The target, an MGMT family protein from Pseudomonadaceae: MIDQPPLLPPGADAEARRAAVYLVMAQIPTGKVVSYGEVAAMAGLGRAARWVGRLMSQLPDGTSLPWHRVIGAGGRLSLPAGSAAGHEQRMRLRTEGVTIINDRVDIRRHGWHSSEHSG

The starting design, a 65-residue minibinder: LSLEERERLYAYYLGQIKKMDPETIRQVLETFAMESAEAEKIIDAAKSPKTAFKNLFKYLAFKDQ

The predicted pose of the binder on its target:
Amino acid sequence: MIDQPPLLPPGADAEARRAAVYLVMAQIPTGKVVSYGEVAAMAGLGRAARWVGRLMSQLPDGTSLPWHRVIGAGGRLSLPAGSAAGHEQRMRLRTEGVTIINDRVDIRRHGWHSSEHSG
Amino acid sequence: LSLEERERLYAYYLGQIKKMDPETIRQVLETFAMESAEAEKIIDAAKSPKTAFKNLFKYLAFKDQ
């Protein structure tokens, strides 16, 4: 197995963290989703789900990064459906074939590192 | 972040981008260019996405804050 990326030291440069998150996000395939916490872990930030969420709220309009594929723990869509961003996220996910039921995505089916359904 | 730590992160991410599809790298670069005119300038000066990322990350990691 490929080793996990090294953890960034305390006080690591915000720009290094941003670049790491952007690289992880850009690799999420169409039709797959990843939680904020999983993005943080893959980027080497440890437990930093809130920081990832804050970073993503600051993304520029028109970015081609697939921010819509990053969701809450357990498949929850935390962006309100009534908000512009929440509406756009849901539209993009549905276009990619992701099923959304009660503001939740089935992570067994659509999770990026979950290639099998068990259960 | 110390100079040694920055150099270690730089080397790590250069290793990561060697494995990536250039289009994936372009998406990251494009977003940085939308956020900063200086980033855009650095990206536009490079001949390839991998070189652009290398130059941009070096600028971001080692610039005087």
């Amino acid at each position: 197995m490929i080793d996990q990326p090294p953890l960034l030291p305390p006080g690591a440069d915000a720009e290094a963290r941003r670049a790491a998150v952007y690289l992880v996000m850009a690799q999420i395939p169409t039709g797959k989703v990843v939680s904020y916490g999983e993005v943080a872990a893959m980027a080497g930030l440890g437990r930093a789900a809130r920081w990832v969420g804050r970073l993503m709220s600051q993304l520029p309009d028109g970015t081609s990064l697939p921010w819509h594929r990053v969701i809450g723990a357990g498949g929850r869509l935390s962006l309100p459906a009534g908000s512009a961003a929440g509406h756009e996220q849901r539209m993009r996910l549905r276009t990619e074939g992701v099923t959304i039921i009660n503001d939740r995505v089935d992570i067994r089916r659509h999770g990026w590192h979950s290639s099998e359904h068990s259960g | 972040l110390s100079l040694e730590e920055r150099e270690r992160l730089y080397a790590y991410y250069l290793g990561q981008i060697k494995k990536m599809d250039p289009e994936t790298i372009r998406q990251v670069l494009e977003t940085f260019a939308m956020e900063s005119a200086e980033a855009e300038k650095i990206i536009d000066a490079a001949k390839s996405p991998k070189t652009a990322f290398k130059n941009l990350f070096k600028y971001l990691a080692f610039k005087d804050q």

The site comprised a proline-rich loop near the target's N terminus, a helix bearing A19, Y22 and L23, a patch around A43, and a loop running from P60 to P66. The binder faced it with helices 1, 2 and 4. All structures and binding outcomes described here were predicted by computation, and none was measured. Each mutant was made from, and compared with, the best design so far, termed the incumbent.

## Mutant 1: L1V

L1, at the binder's N terminus, rested on target P9 and A12. In predicted binding, the L1V variant was essentially unchanged, and the starting design remained the incumbent. Valine made no stable contact, while binder Q27 gained a hydrogen bond to the backbone of target S64. The terminal leucine's packing probably contributed little.

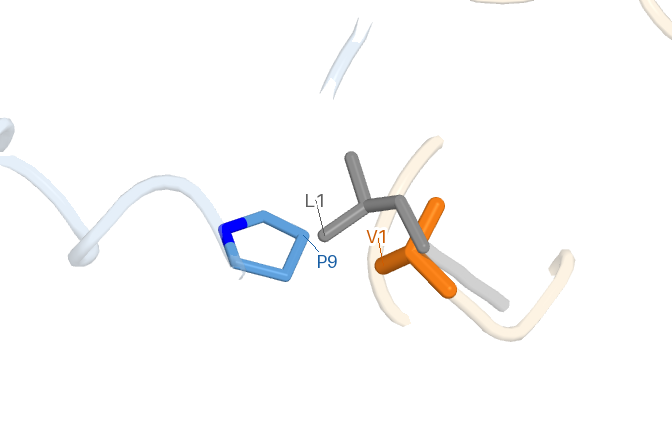
L1V near target P9, with the old binder laid onto the new pose; the old side chain is gray, the new one orange and target residues blue. Here and below, any dashes link polar atoms that lie close in one sampled model; the text goes by what most predictions agree on, which may be fewer bonds.

## Mutant 2: T31Y

T31 in binder helix 2 packed against target Y22, P60 and L65 and hydrogen-bonded to T63. Modelled binding after T31Y was worse than that of the incumbent. Tyrosine hydrogen-bonded to target Y22 instead and still touched L65, but binder M34 lost its contacts with target P60, G62 and T63. The bulky ring may have held that loop away.

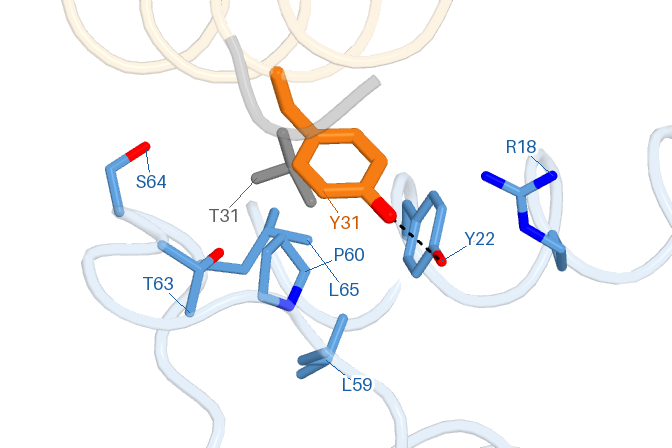
T31Y with target Y22, P60, T63 and L65.

## Mutant 3: V28I

V28 in binder helix 2 lay against target Y22 and L23. When V28I was introduced, predicted affinity held, and the change was not kept. Isoleucine touched target L23 and A26, while binder Q27 reached target S64 and binder E35 reached target R18. This nonpolar patch apparently accommodated an extra methyl group without benefit.

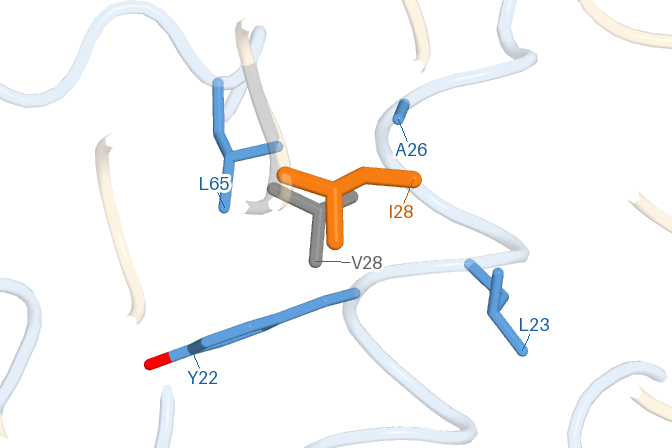
V28I among target Y22, L23, A26 and L65.

## Mutant 4: L1R+E35F

Binder L1 touched target P9 and A12; E35, in helix 2, hydrogen-bonded to target Y22 and packed against it and P60. Computed binding of the L1R+E35F variant was impaired. Arginine only grazed target P9 to G11, and phenylalanine moved to target R18. Binder V28 also lost target L23, and binder M34 lost target T63. Removal of the glutamate's hydrogen bond was a plausible cause, although neither change was tested alone.

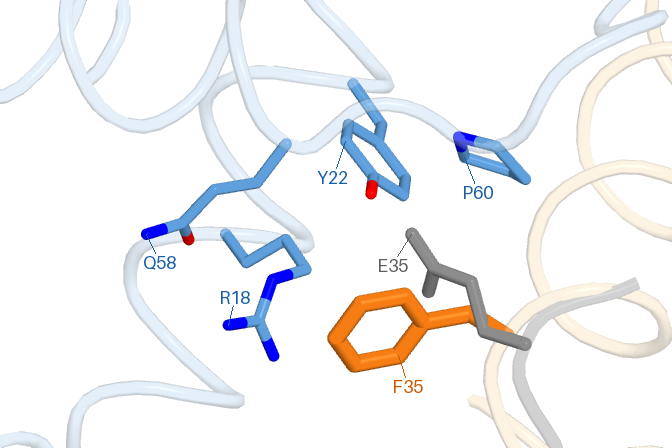
E35F with target R18, Y22 and P60.

## Mutant 5: T31I

This change replaced the binder threonine that hydrogen-bonded to target T63 amid Y22, P60 and L65. Binding after T31I was predicted to be weaker than the incumbent's. Isoleucine packed against target Y22, T63 and L65, but lacked a hydroxyl for the hydrogen bond, and binder M34 lost target G62 and T63. The polar link probably helped hold this loop against helix 2.

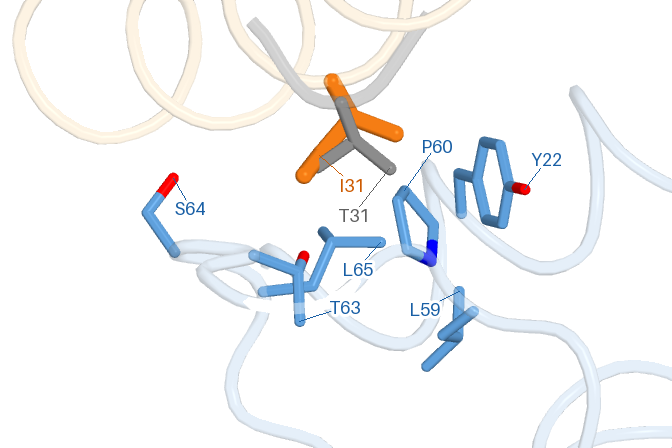
T31I beside target Y22, P60, T63 and L65.

## Mutant 6: R6Y+M34L

R6 in binder helix 1 had no stable target contact, whereas M34 in helix 2 lay across target P60, G62 and T63. With R6Y+M34L in place, expected affinity stayed level, and the incumbent was retained. Tyrosine likewise stayed off the target, and leucine kept target P60 and G62, suggesting that methionine's reach to T63 was dispensable.

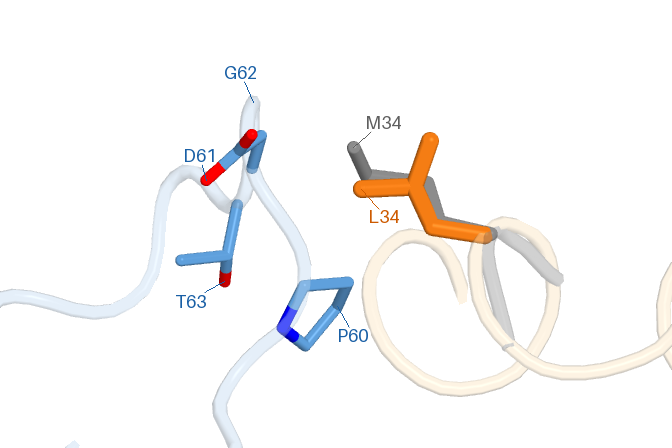
M34L beside the target loop from P60 to T63.

## Mutant 7: V28R

Binder V28, against target Y22 and L23, was changed to arginine. In predicted binding, the V28R variant was severely impaired. The complex could not be modelled reliably, so no new contacts could be assigned. A long, charged side chain was presumably difficult to bury against this nonpolar surface.

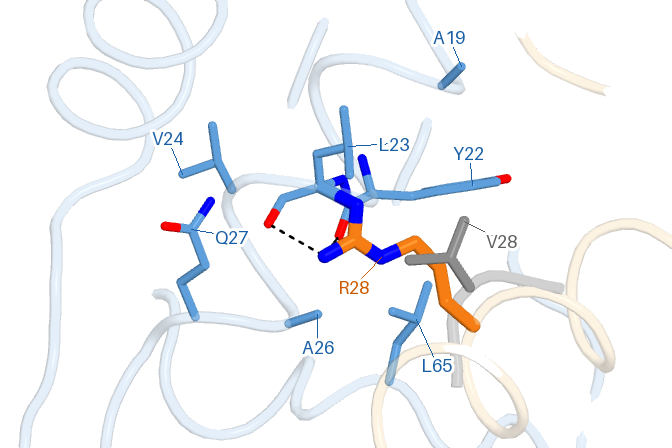
V28R with target residues including Y22, L23 and A26.

## Mutant 8: Y12F

Y12 in binder helix 1 rested on target P5 and P6. Modelled binding after Y12F was far better than that of the incumbent, which this mutant replaced. Phenylalanine packed against target L8, A20 and A43, and binder Q27 gained contact with target S64. Without a hydroxyl needing water or a bonding partner, the ring could probably settle more favorably among these nonpolar residues.

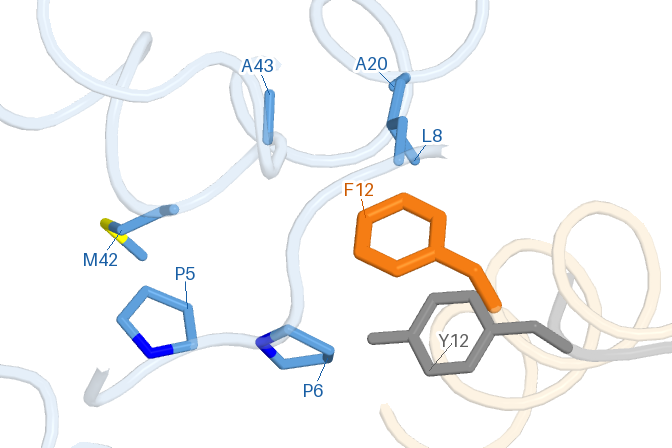
Y12F with target P5, P6, L8, A20 and A43.

## Mutant 9: E5D+T24A

E5 in binder helix 1 touched target P9, and T24 in helix 2 touched target A26. When E5D+T24A was introduced, predicted affinity rose, and both changes were carried forward. Each smaller residue kept its partner. Binder Q27 gained a hydrogen bond to the backbone of target S64, binder V28 gained contact with target Y22, and binder K63 ceased packing against target E15. Shorter side chains may have allowed closer seating, but their contributions were not separated.

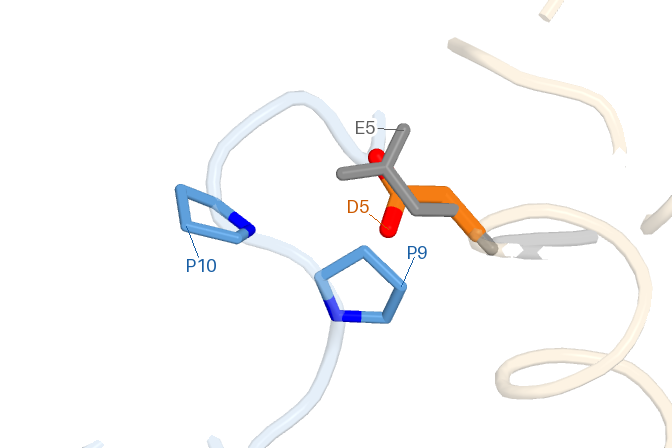
E5D near target P9 and P10.

## Mutant 10: D5V

The newly installed binder D5 lay against target P9. In computed binding, the D5V variant was impaired. Valine still touched that proline, but binder F12 lost target A43. A β-branched residue in place of an acid near the start of helix 1 may have disturbed the helix and shifted the ring.

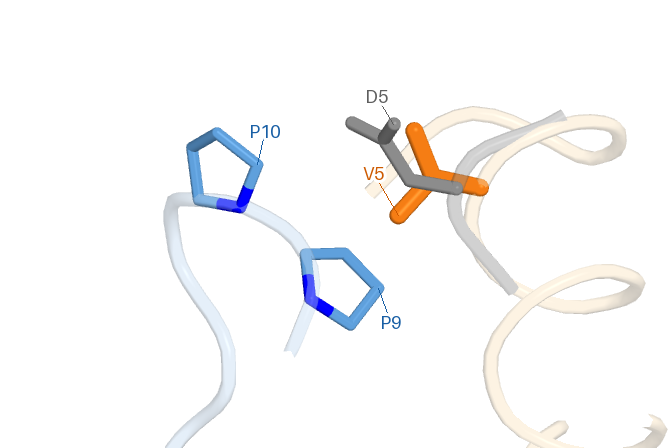
D5V near target P9 and P10.

## Mutant 11: M34W+Q65K

Binder M34 spanned target P60, G62 and T63, while the binder's terminal Q65 only brushed target D13. Predicted binding after M34W+Q65K was worse than the incumbent's. Tryptophan retained only target P60, and lysine made no lasting contact. The rigid indole probably fitted the loop less well than methionine or leucine, though an effect of Q65K could not be excluded.

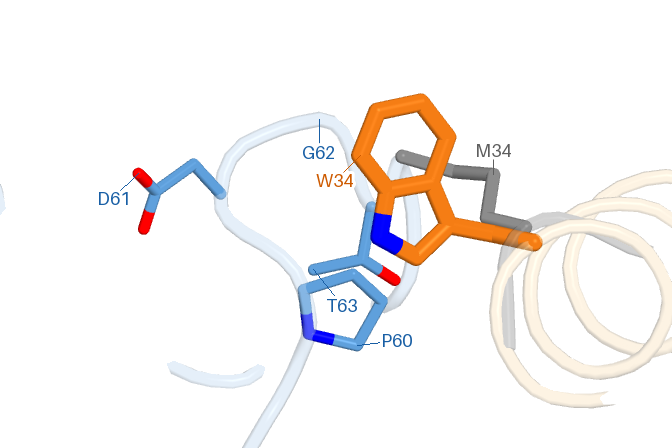
M34W with target P60, D61, G62 and T63.

## Mutant 12: L1M

In the incumbent, binder L1 touched target G11. When L1M was introduced, modelled affinity held, and leucine was retained. Methionine reached target P9, G11 and A12. As with L1V, contacts made from this probably mobile terminus seemed to matter little.

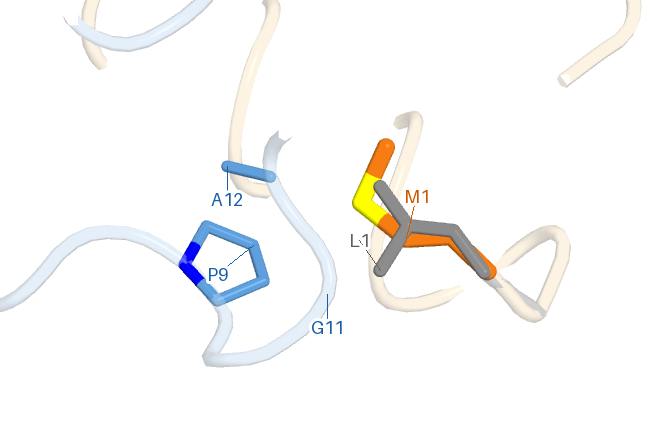
L1M with target P9, G11 and A12.

## Mutant 13: F53L

F53 in binder helix 4 packed against target L23. In predicted binding, the F53L variant was improved, and it became the incumbent. Leucine itself scarcely reached target L23, but binder I17 now touched that residue, and binder F12 exchanged target A20 for G44. The benefit may have been indirect, with the smaller side chain letting helix 1 settle differently.

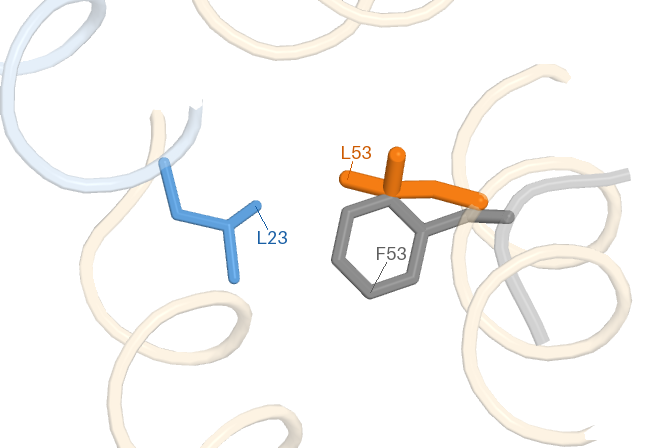
F53L beside target L23.

## Mutant 14: T31Q

Binder T31 still contacted target Y22, P60 and L65 and hydrogen-bonded to T63. Expected binding after T31Q was on par with that of the incumbent, which stayed in place. Glutamine preserved the hydrogen bond and the packing against target Y22 and L65, although binder Q27 lost target L65 and binder E35 lost target P60. Together with T31Y and T31I, this suggested that bonding to target T63 mattered more than threonine's exact shape.

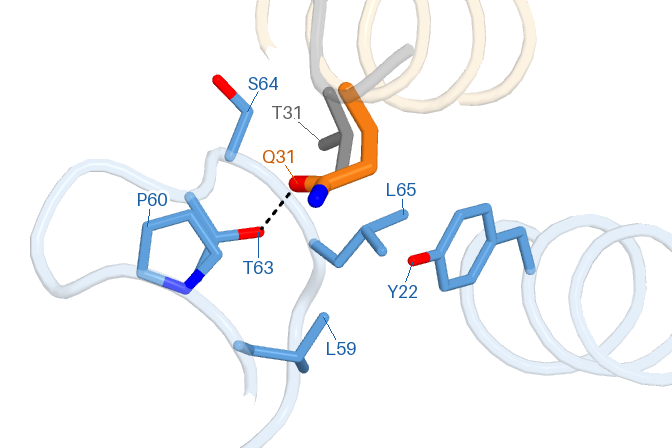
T31Q among target Y22, P60, T63 and L65.

## Mutant 15: L9I+V28L

L9 in binder helix 1 touched target L8, P9 and A16, and binder V28 touched target Y22 and L23. With L9I+V28L in place, predicted affinity fell sharply. Leucine kept the valine's partners, but isoleucine lost target A16. Binder R8 lost target P9 and binder F12 lost target L8 and G44, while binder K63 gained a salt bridge to target D13. The losses pointed to disturbed helix 1 packing, though either change could have been responsible.

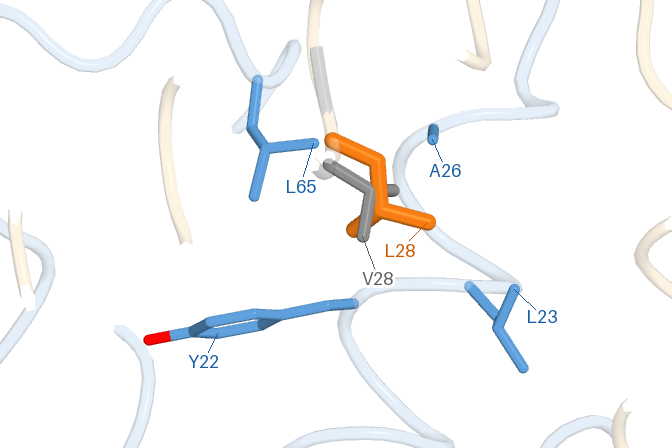
V28L with target Y22, L23, A26 and L65.

## Mutant 16: K19T+D64P

K19 in binder helix 1 lay against target Q27, while D64 in the binder's tail had no stable partner. In modelled binding, the K19T+D64P variant was about unchanged, and neither change was kept. Threonine made only glancing contact with target Q27, and proline stayed clear of the target. Both positions appeared peripheral.

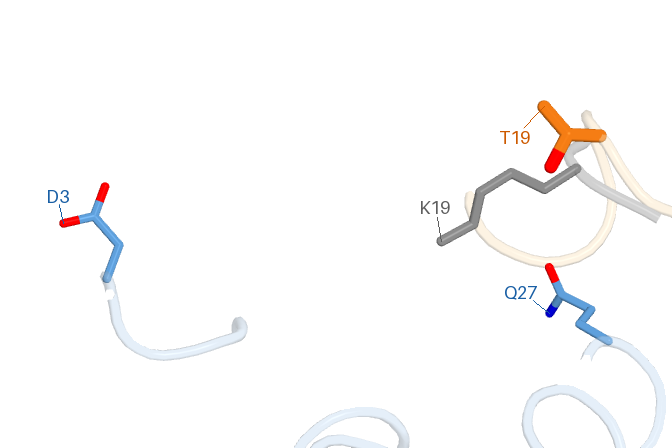
K19T with target D3 and Q27.

## Mutant 17: L9I+F12Y

Binder L9 contacted target L8, P9 and A16, and binder F12 sat among target P6, L8, A43 and G44. Computed binding after L9I+F12Y was far worse than the incumbent's. Isoleucine kept only target P9. Tyrosine touched target L8, A20 and A43 and hydrogen-bonded to the backbone of M42, while binder I17 lost target L23 and binder K19 lost target Q27. Mutant 8 suggested a cost for restoring the hydroxyl, which the new bond may not have repaid. However, L9I also featured in mutant 15 and was never tested alone.

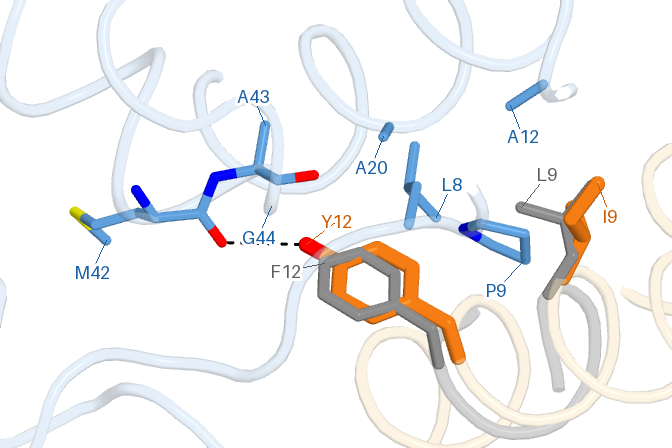
L9I+F12Y with target L8, P9, A20, M42, A43 and G44.

## Final design and site preferences

The best design carried E5D+Y12F+T24A+F53L and was predicted, with a confidently modelled interface, to bind far better than the start.

Its sequence: LSLEDRERLYAFYLGQIKKMDPEAIRQVLETFAMESAEAEKIIDAAKSPKTALKNLFKYLAFKDQ

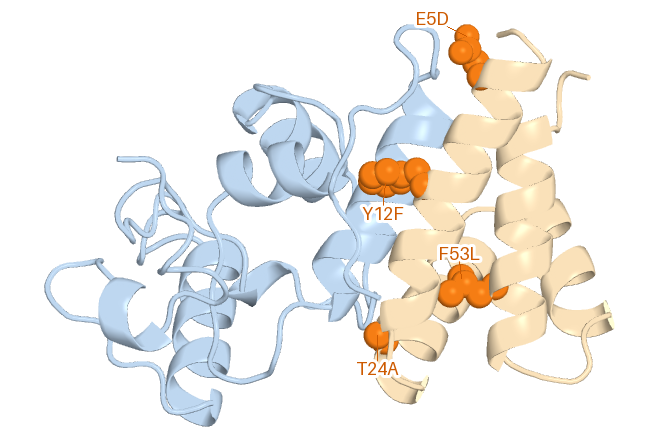
The whole final complex, with the target pale blue, the binder pale orange and side chains that differ from the start as orange spheres.

On binder helix 1, the predictions most clearly favored phenylalanine over tyrosine at position 12, facing target L8 and A43. They also supported keeping leucine at position 9, since both mutants containing isoleucine there fared far worse. Smaller residues were favored at supporting binder positions: aspartate at 5 together with alanine at 24, and leucine at 53.

On helix 2, the predictions favored valine or isoleucine at position 28 against target L23, and threonine or glutamine at 31 to hydrogen-bond with target T63. Less certainly, because the evidence came from paired changes, they favored methionine or leucine at 34 over target P60 and G62, and glutamate at 35, which in the final model hydrogen-bonded to target Y22 and formed a salt bridge with R18.

The binder residues to avoid, on these predictions, were arginine at 28, tyrosine or isoleucine at 31, valine at 5, and probably large aromatic side chains at 34 and 35.